The target was the flagellar secretion chaperone FliS from Halanaerobiales.

Target sequence: MTNNPYQKYKNTQVETASQEKLLLMLYDGAIKFLKQAIKGVEENDYEAANNYLVRTQDIIHELMATLDMEKGGEIARNLESLYDYMNRRLIEANVNKDIEPMEEVRDMLAELRETWQEAIKKVKQNKADQPSKDETNKRPQNLSGGINIEG

Starting minibinder: SKKKKKKLQKKLLKLLVAIIDKFNELVDNDDIDDEEFRQILKYIRTFYRILKIYADGEEPDVPGLADNFPPDLREEVKEILEDIREEAKEKQ

In silico complex, binder last:
Amino acid sequence: MTNNPYQKYKNTQVETASQEKLLLMLYDGAIKFLKQAIKGVEENDYEAANNYLVRTQDIIHELMATLDMEKGGEIARNLESLYDYMNRRLIEANVNKDIEPMEEVRDMLAELRETWQEAIKKVKQNKADQPSKDETNKRPQNLSGGINIEG
Amino acid sequence: SKKKKKKLQKKLLKLLVAIIDKFNELVDNDDIDDEEFRQILKYIRTFYRILKIYADGEEPDVPGLADNFPPDLREEVKEILEDIREEAKEKQ
């Protein structure tokens, strides 16, 4: 056996950093598409609105698919329910061409994006302050694109 | 070896950057094809799988993971998967 605990720790660090970047990228894409869908409805371009809503939902489905339901516990279940709610609201919005549910989901995605970004910033600050002890005690949890938040 | 493991990390980060660049190009393009957009989401999903195999120190045993990527990335993905397999065998 030549793959030691230090190497596994390093591999997990690469995984976590990559997942954080992909997670924020997915949120930013979903928010941008949803803004374009709202604009489409405002301009009576319902074909464009439909296309942007479908793309938004595709991103939300990807976020749901990356939840670690085994290791994420209550947080993963709550996020799954929230993403499912978002998708149901966007289906309703598309059928009715109603901007209000689109704005609701946009604001929810923006809040979640800020929450993830702040959690990532806190973890990096804590790691810089105490780099020698954090490698051994808890296994990182891969939630919603891989951001590890310890409650 | 240490040099070989650092090269693997660099390959993974290069693949990540390529995926991010493709995604951002598609998001900024008003005329994207829905099939092209769904394909980039498939690349992201497959990359998450590769990251998990890498982080867990496991051998890749799912055939065809590289085939999920566009032709210009397939050789690089095959090299990454083989490097992951070699690293996992050193653990055994």

All structures and binding outcomes here were computed, not measured.

The first mutant, Lys5 to Leu, Val27 to Met and Glu90 to Ile, was predicted to reduce affinity. Leu5 still touched target Gln7, and Met27 kept valine's contacts while adding a backbone hydrogen bond to target Lys32. However, binder Tyr54 and Glu87 each lost a hydrogen bond to target Asn11, which may have outweighed that gain.

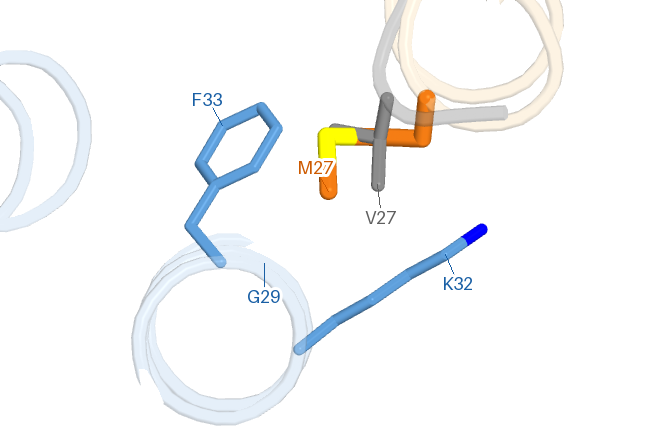
Val27 to Met, with the old side chain gray, the new one orange and target Gly29, Lys32 and Phe33 blue. Dashes in these pictures mark polar contacts in a single prediction; the text follows the consensus of the predictions, so the two can differ.

With Asp30 to Asn, Ile32 to Met and Asp56 to Gln, the modelled binder held the target far less firmly. Loop residue Asn30 gained a hydrogen bond to target Gln36, while Met32 kept only the backbone bond to target Arg55. Elsewhere, binder Tyr54 left target Val14 and binder Glu87 lost target Asn11, possibly the costlier changes.

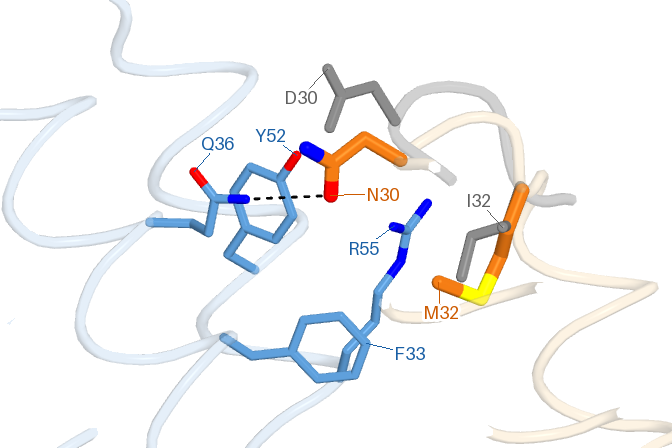
Ile32 to Met and Asp30 to Asn, beside target Phe33, Gln36, Tyr52 and Arg55.

Carrying Ile20 to Trp and Glu90 to Lys, the binder was severely impaired in predicted binding. It could not be placed reliably on the target. Ile20, in helix 1, had rested against target Met25, where tryptophan may have been too bulky.

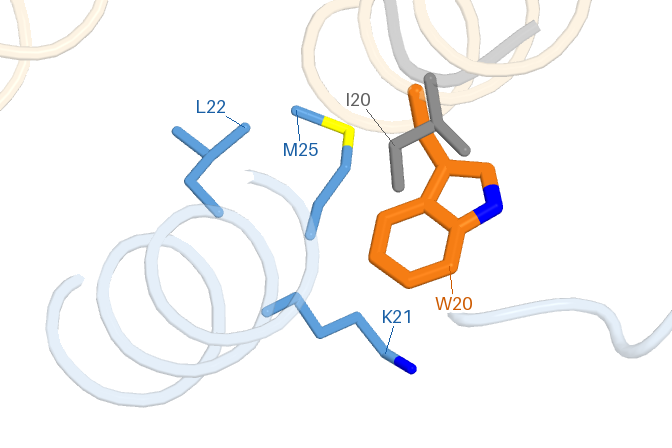
Ile20 to Trp, beside target Lys21, Leu22 and Met25.

The Phe37 to Tyr and Arg38 to Pro mutant was computed to bind far worse, with no dependable arrangement. In helix 2, Phe37 had nestled among target Phe33, Arg55, Asp58 and Ile59, and Arg38 had formed a salt bridge with that aspartate. Proline removed the charge and probably disturbed the helix, while tyrosine may have buried a hydroxyl.

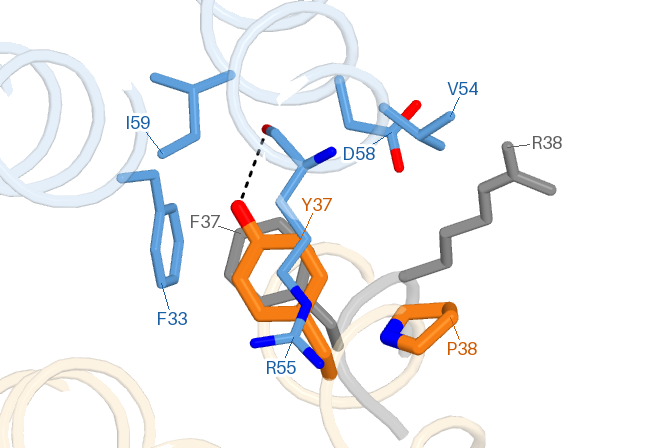
Phe37 to Tyr and Arg38 to Pro, facing target Phe33, Arg55, Asp58 and Ile59.

The predicted effect of Lys10 to Glu and Ile32 to Val was improved engagement, and this mutant became the incumbent. Position 10 made no lasting target contact before or after. Val32 kept the backbone bond to target Arg55 without isoleucine's packing, and binder Arg38 lost its salt bridge. The contacts did not explain the gain.

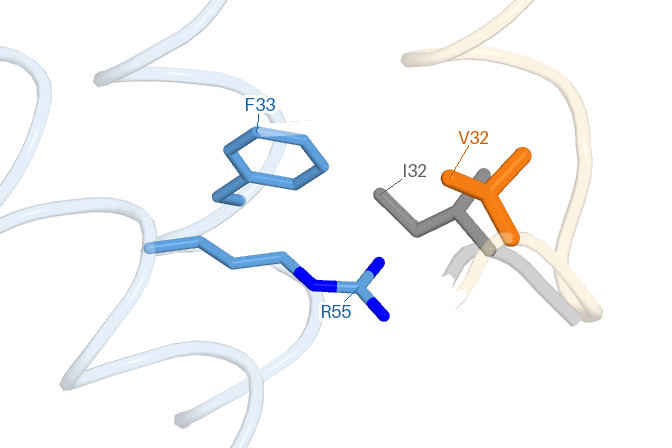
Ile32 to Val, near target Phe33 and Arg55.

After Phe23 to Trp and Leu51 to Phe, modelled engagement faded sharply. Trp23 still lay against target Met25, Leu26 and Gly29, but Phe51 traded target Glu15 and Ser18 for Gln19. The binder shifted and its Tyr54 lost a hydrogen bond to target Asn11, suggesting that the larger rings fitted poorly.

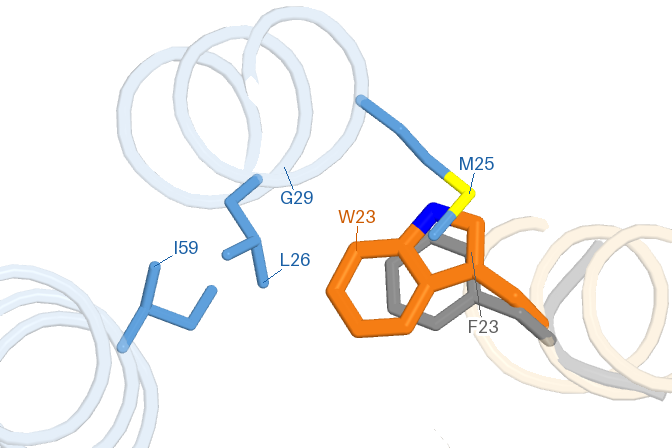
Phe23 to Trp near target Met25, Leu26, Gly29 and Ile59, with the old binder overlaid on the new pose.

Swapping Ile20 to Tyr and Phe23 to Ala greatly reduced predicted affinity. Tyr20 reached target Lys21, but Ala23 retained only target Met25. The binder moved, and its Val27 lost its packing on target Gly29, Lys32 and Phe33. Alanine probably left the space over the glycine unfilled.

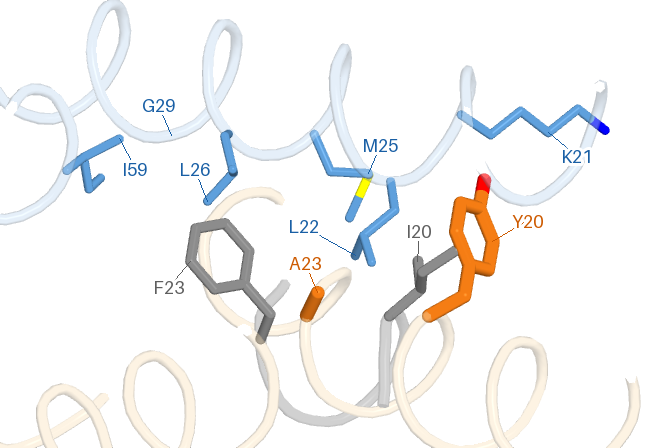
Phe23 to Ala and Ile20 to Tyr, facing target Lys21, Met25, Leu26 and Gly29.

With Ile44 to Phe, Phe47 to Tyr and Ala55 to Ser, the binder was expected to hold far less firmly. No trustworthy placement emerged. These helix 2 positions had touched target Met25, Leu22 and Glu15 respectively, so extra bulk or polarity may have spoiled a close fit.

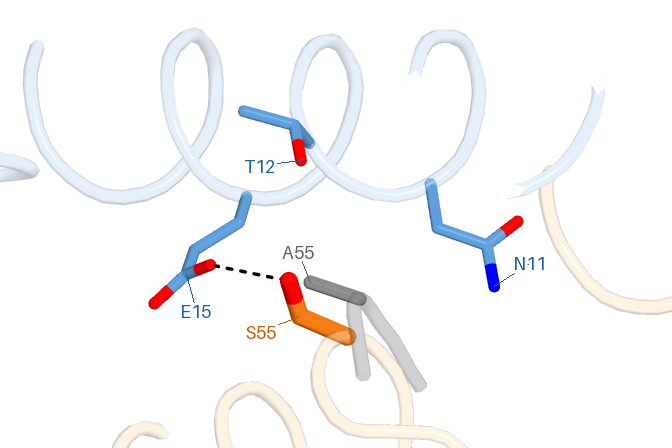
Ala55 to Ser, beside target Asn11, Thr12 and Glu15.

Carrying Leu51 to Gln and Glu87 to Gln, the binder fell far below the incumbent in computed binding. Gln51 replaced packing on target Glu15 and Ser18 with a hydrogen bond to the serine, and Gln87 lost target Asn11. Binder Tyr54 and Ala55 also shed contacts, suggesting that this end of helix 2 had loosened.

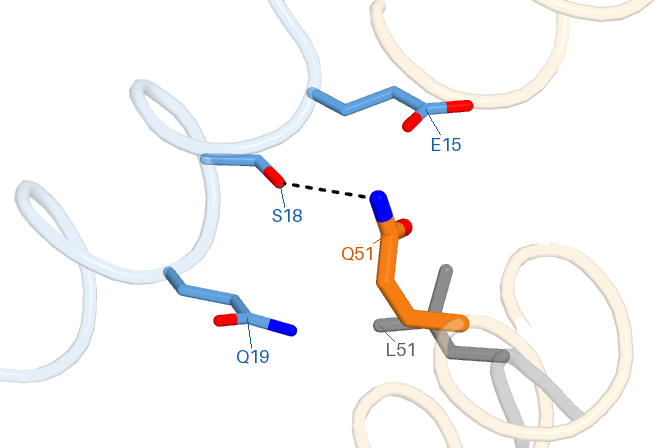
Leu51 to Gln, near target Glu15, Ser18 and Gln19.

The Ile44 to Gln, Leu51 to Met and Gly57 to Trp mutant was predicted to bind worse. Yet Gln44 added a hydrogen bond to target Glu62, Met51 reached target Val14, and Trp57 met target Gln7 and Asn11. Burying a polar amide beside target Met25, or losing binder Glu87's bond to target Asn11, may have cost more.

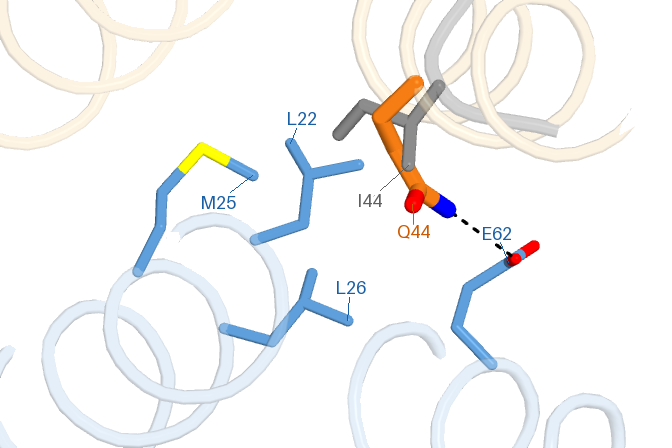
Ile44 to Gln, among target Leu22, Met25, Leu26 and Glu62.

The computed effect of Ile20 to Lys and Leu51 to Lys was much weaker engagement. Lys20 still touched target Met25 and Lys51 formed a salt bridge with target Glu15, but the binder shifted and its Tyr54 lost contacts with target Asn11. Charges seemed poorly suited to these formerly hydrophobic positions.

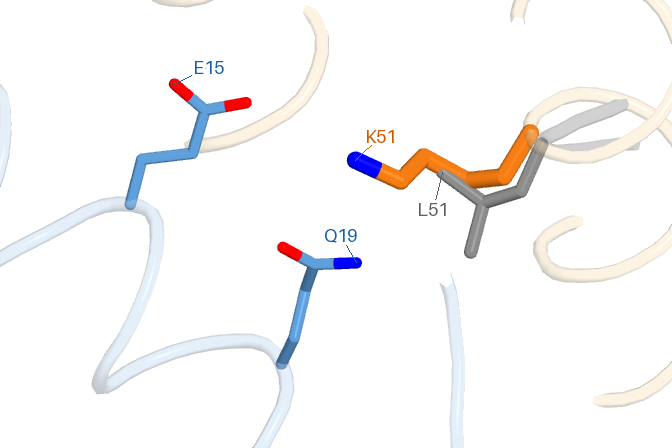
Leu51 to Lys near target Glu15 and Gln19, with the old binder overlaid on the new pose.

After Ile20 to Met and Tyr48 to Ser, predicted engagement intensified, and both swaps were carried forward. Met20 spanned target Lys21 and Met25. Ser48 exchanged tyrosine's packing on target Gln19, Leu22 and Thr66 for hydrogen bonds to that glutamine, and binder Arg38 regained its salt bridge. Either the flexible hydrophobic chain or the small polar one could have improved the fit.

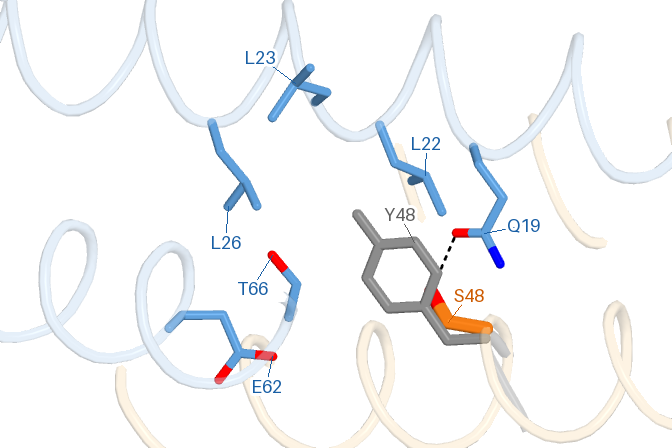
Tyr48 to Ser, facing target Gln19, Leu22 and Thr66.

Swapping Leu16 to Gly, Phe23 to Tyr and Lys91 to Arg lowered predicted affinity greatly. Although Arg91 reached target Thr2, Gly16 gave up target Ser18 and Leu22. Tyr23 hydrogen-bonded to the backbone of target Met25 but lost target Gly29 and Ile59. Thinner packing was a plausible cause, and glycine may also have destabilized helix 1.

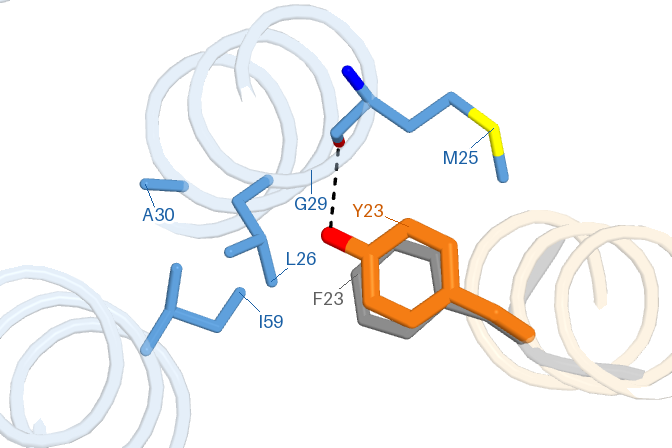
Phe23 to Tyr, among target Met25, Leu26, Gly29 and Ile59.

With Leu26 to Ala, Gly57 to Leu and Lys91 to Ser, the modelled binder held more firmly and became the incumbent. None of the old residues had made steady target contact, and Ala26 and Ser91 only grazed the surface. Loop residue Leu57 settled against target Gln7 and Lys8, and binder Glu87 gained a hydrogen bond to that glutamine. This wider interface may have helped.

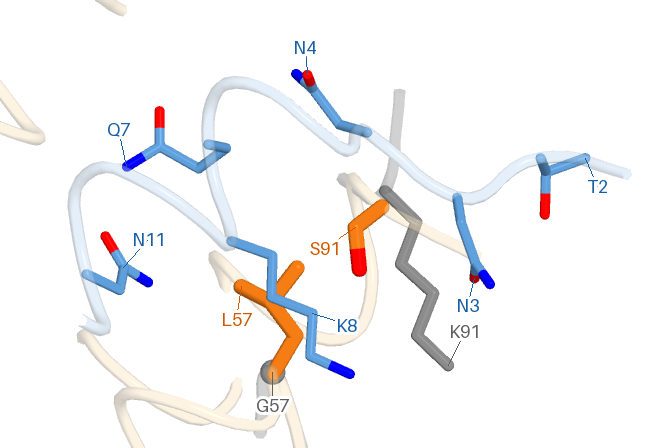
Lys91 to Ser and Gly57 to Leu, near target Thr2, Asn3, Gln7 and Lys8.

Carrying Ser48 to Glu and Leu57 to Val, the binder was heavily impaired in predicted binding. Glu48 touched target Leu22 but forfeited the hydrogen bonds to target Gln19, and the shorter Val57 kept only target Lys8. Both losses could have mattered, as could a charge placed against leucine.

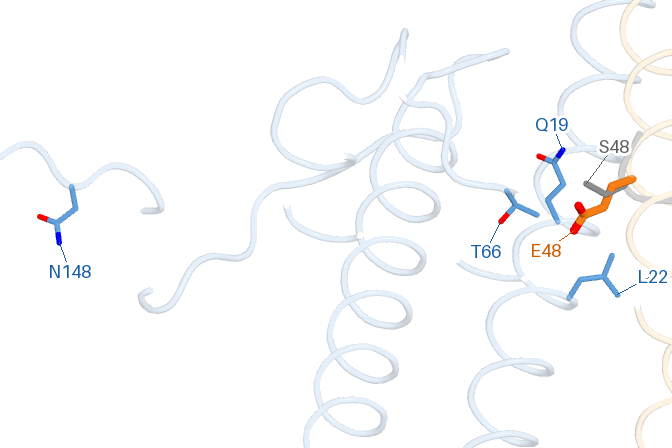
Ser48 to Glu, beside target Gln19, Leu22, Thr66 and Asn148.

The Asp33 to Ala, Glu87 to Trp and Ser91 to Gly mutant was computed to bind far worse. Positions 33 and 91 stayed peripheral. In helix 4, Trp87 lay against target Gln7 and Asn11 without glutamate's hydrogen bonds, and binder Lys5 lost that glutamine too. Packing apparently could not replace this polar network.

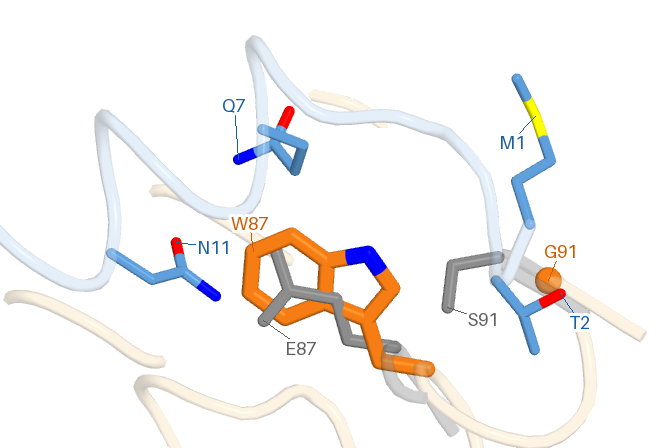
Glu87 to Trp and Ser91 to Gly, near target Met1, Thr2, Gln7 and Asn11.

The predicted effect of Asp56 to Tyr, Leu57 to Thr and Glu87 to Gln was reduced engagement. Position 56 remained marginal, Thr57 lost leucine's packing, and Gln87 bonded only to target Asn11. Binder Lys5 also lost its hydrogen bond to target Gln7, so the loosening around that residue probably contributed.

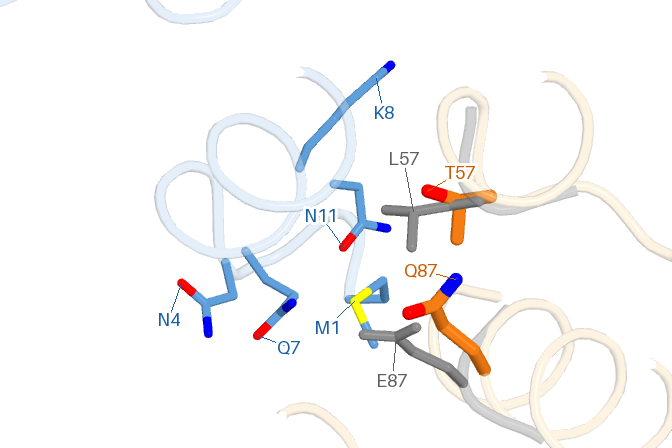
Leu57 to Thr and Glu87 to Gln, near target Met1, Gln7, Lys8 and Asn11.

The best design was the fourteenth mutant, predicted to bind far better than the start. It carried Lys10 to Glu, Ile20 to Met, Leu26 to Ala, Ile32 to Val, Tyr48 to Ser, Gly57 to Leu and Lys91 to Ser.

Final sequence: SKKKKKKLQEKLLKLLVAIMDKFNEAVDNDDVDDEEFRQILKYIRTFSRILKIYADLEEPDVPGLADNFPPDLREEVKEILEDIREEAKESQ

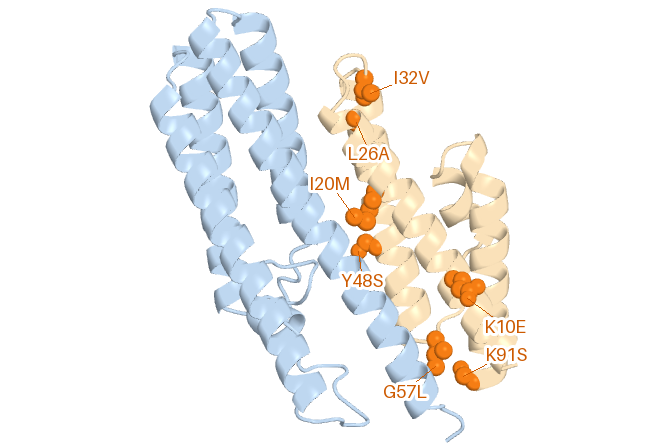
The final complex, with the target pale blue, the binder pale orange and side chains that differ from the start as orange spheres.

Because swaps always came in groups, preferences at single positions remained inferences. The predictions favored a hydrophobic binder face of Leu16, Met20, Phe23, Val27, Phe37, Leu41, Ile44 and Phe47 over target Leu22, Met25, Leu26, Gly29, Phe33 and Ile59. Around it, binder Asp28, Asp34, Arg38 and Arg45 paired with the opposite charges of target Lys32, Arg55, Asp58 and Glu62, respectively. Toward the target's N-terminus, they favored a small hydrogen-bonding residue at binder position 48 for target Gln19, leucines at binder positions 51 and 57, and hydrogen bonds from binder Lys5, Tyr54 and Glu87 to the patch formed by target Gln7 and Asn11.

The predictions argued against aromatic or charged residues at binder position 20, replacing binder Phe23 or Leu51, and putting proline or glycine into the central contact helices. New contacts did not rescue mutants that shifted the binder or lost hydrogen bonds to target Gln7 or Asn11.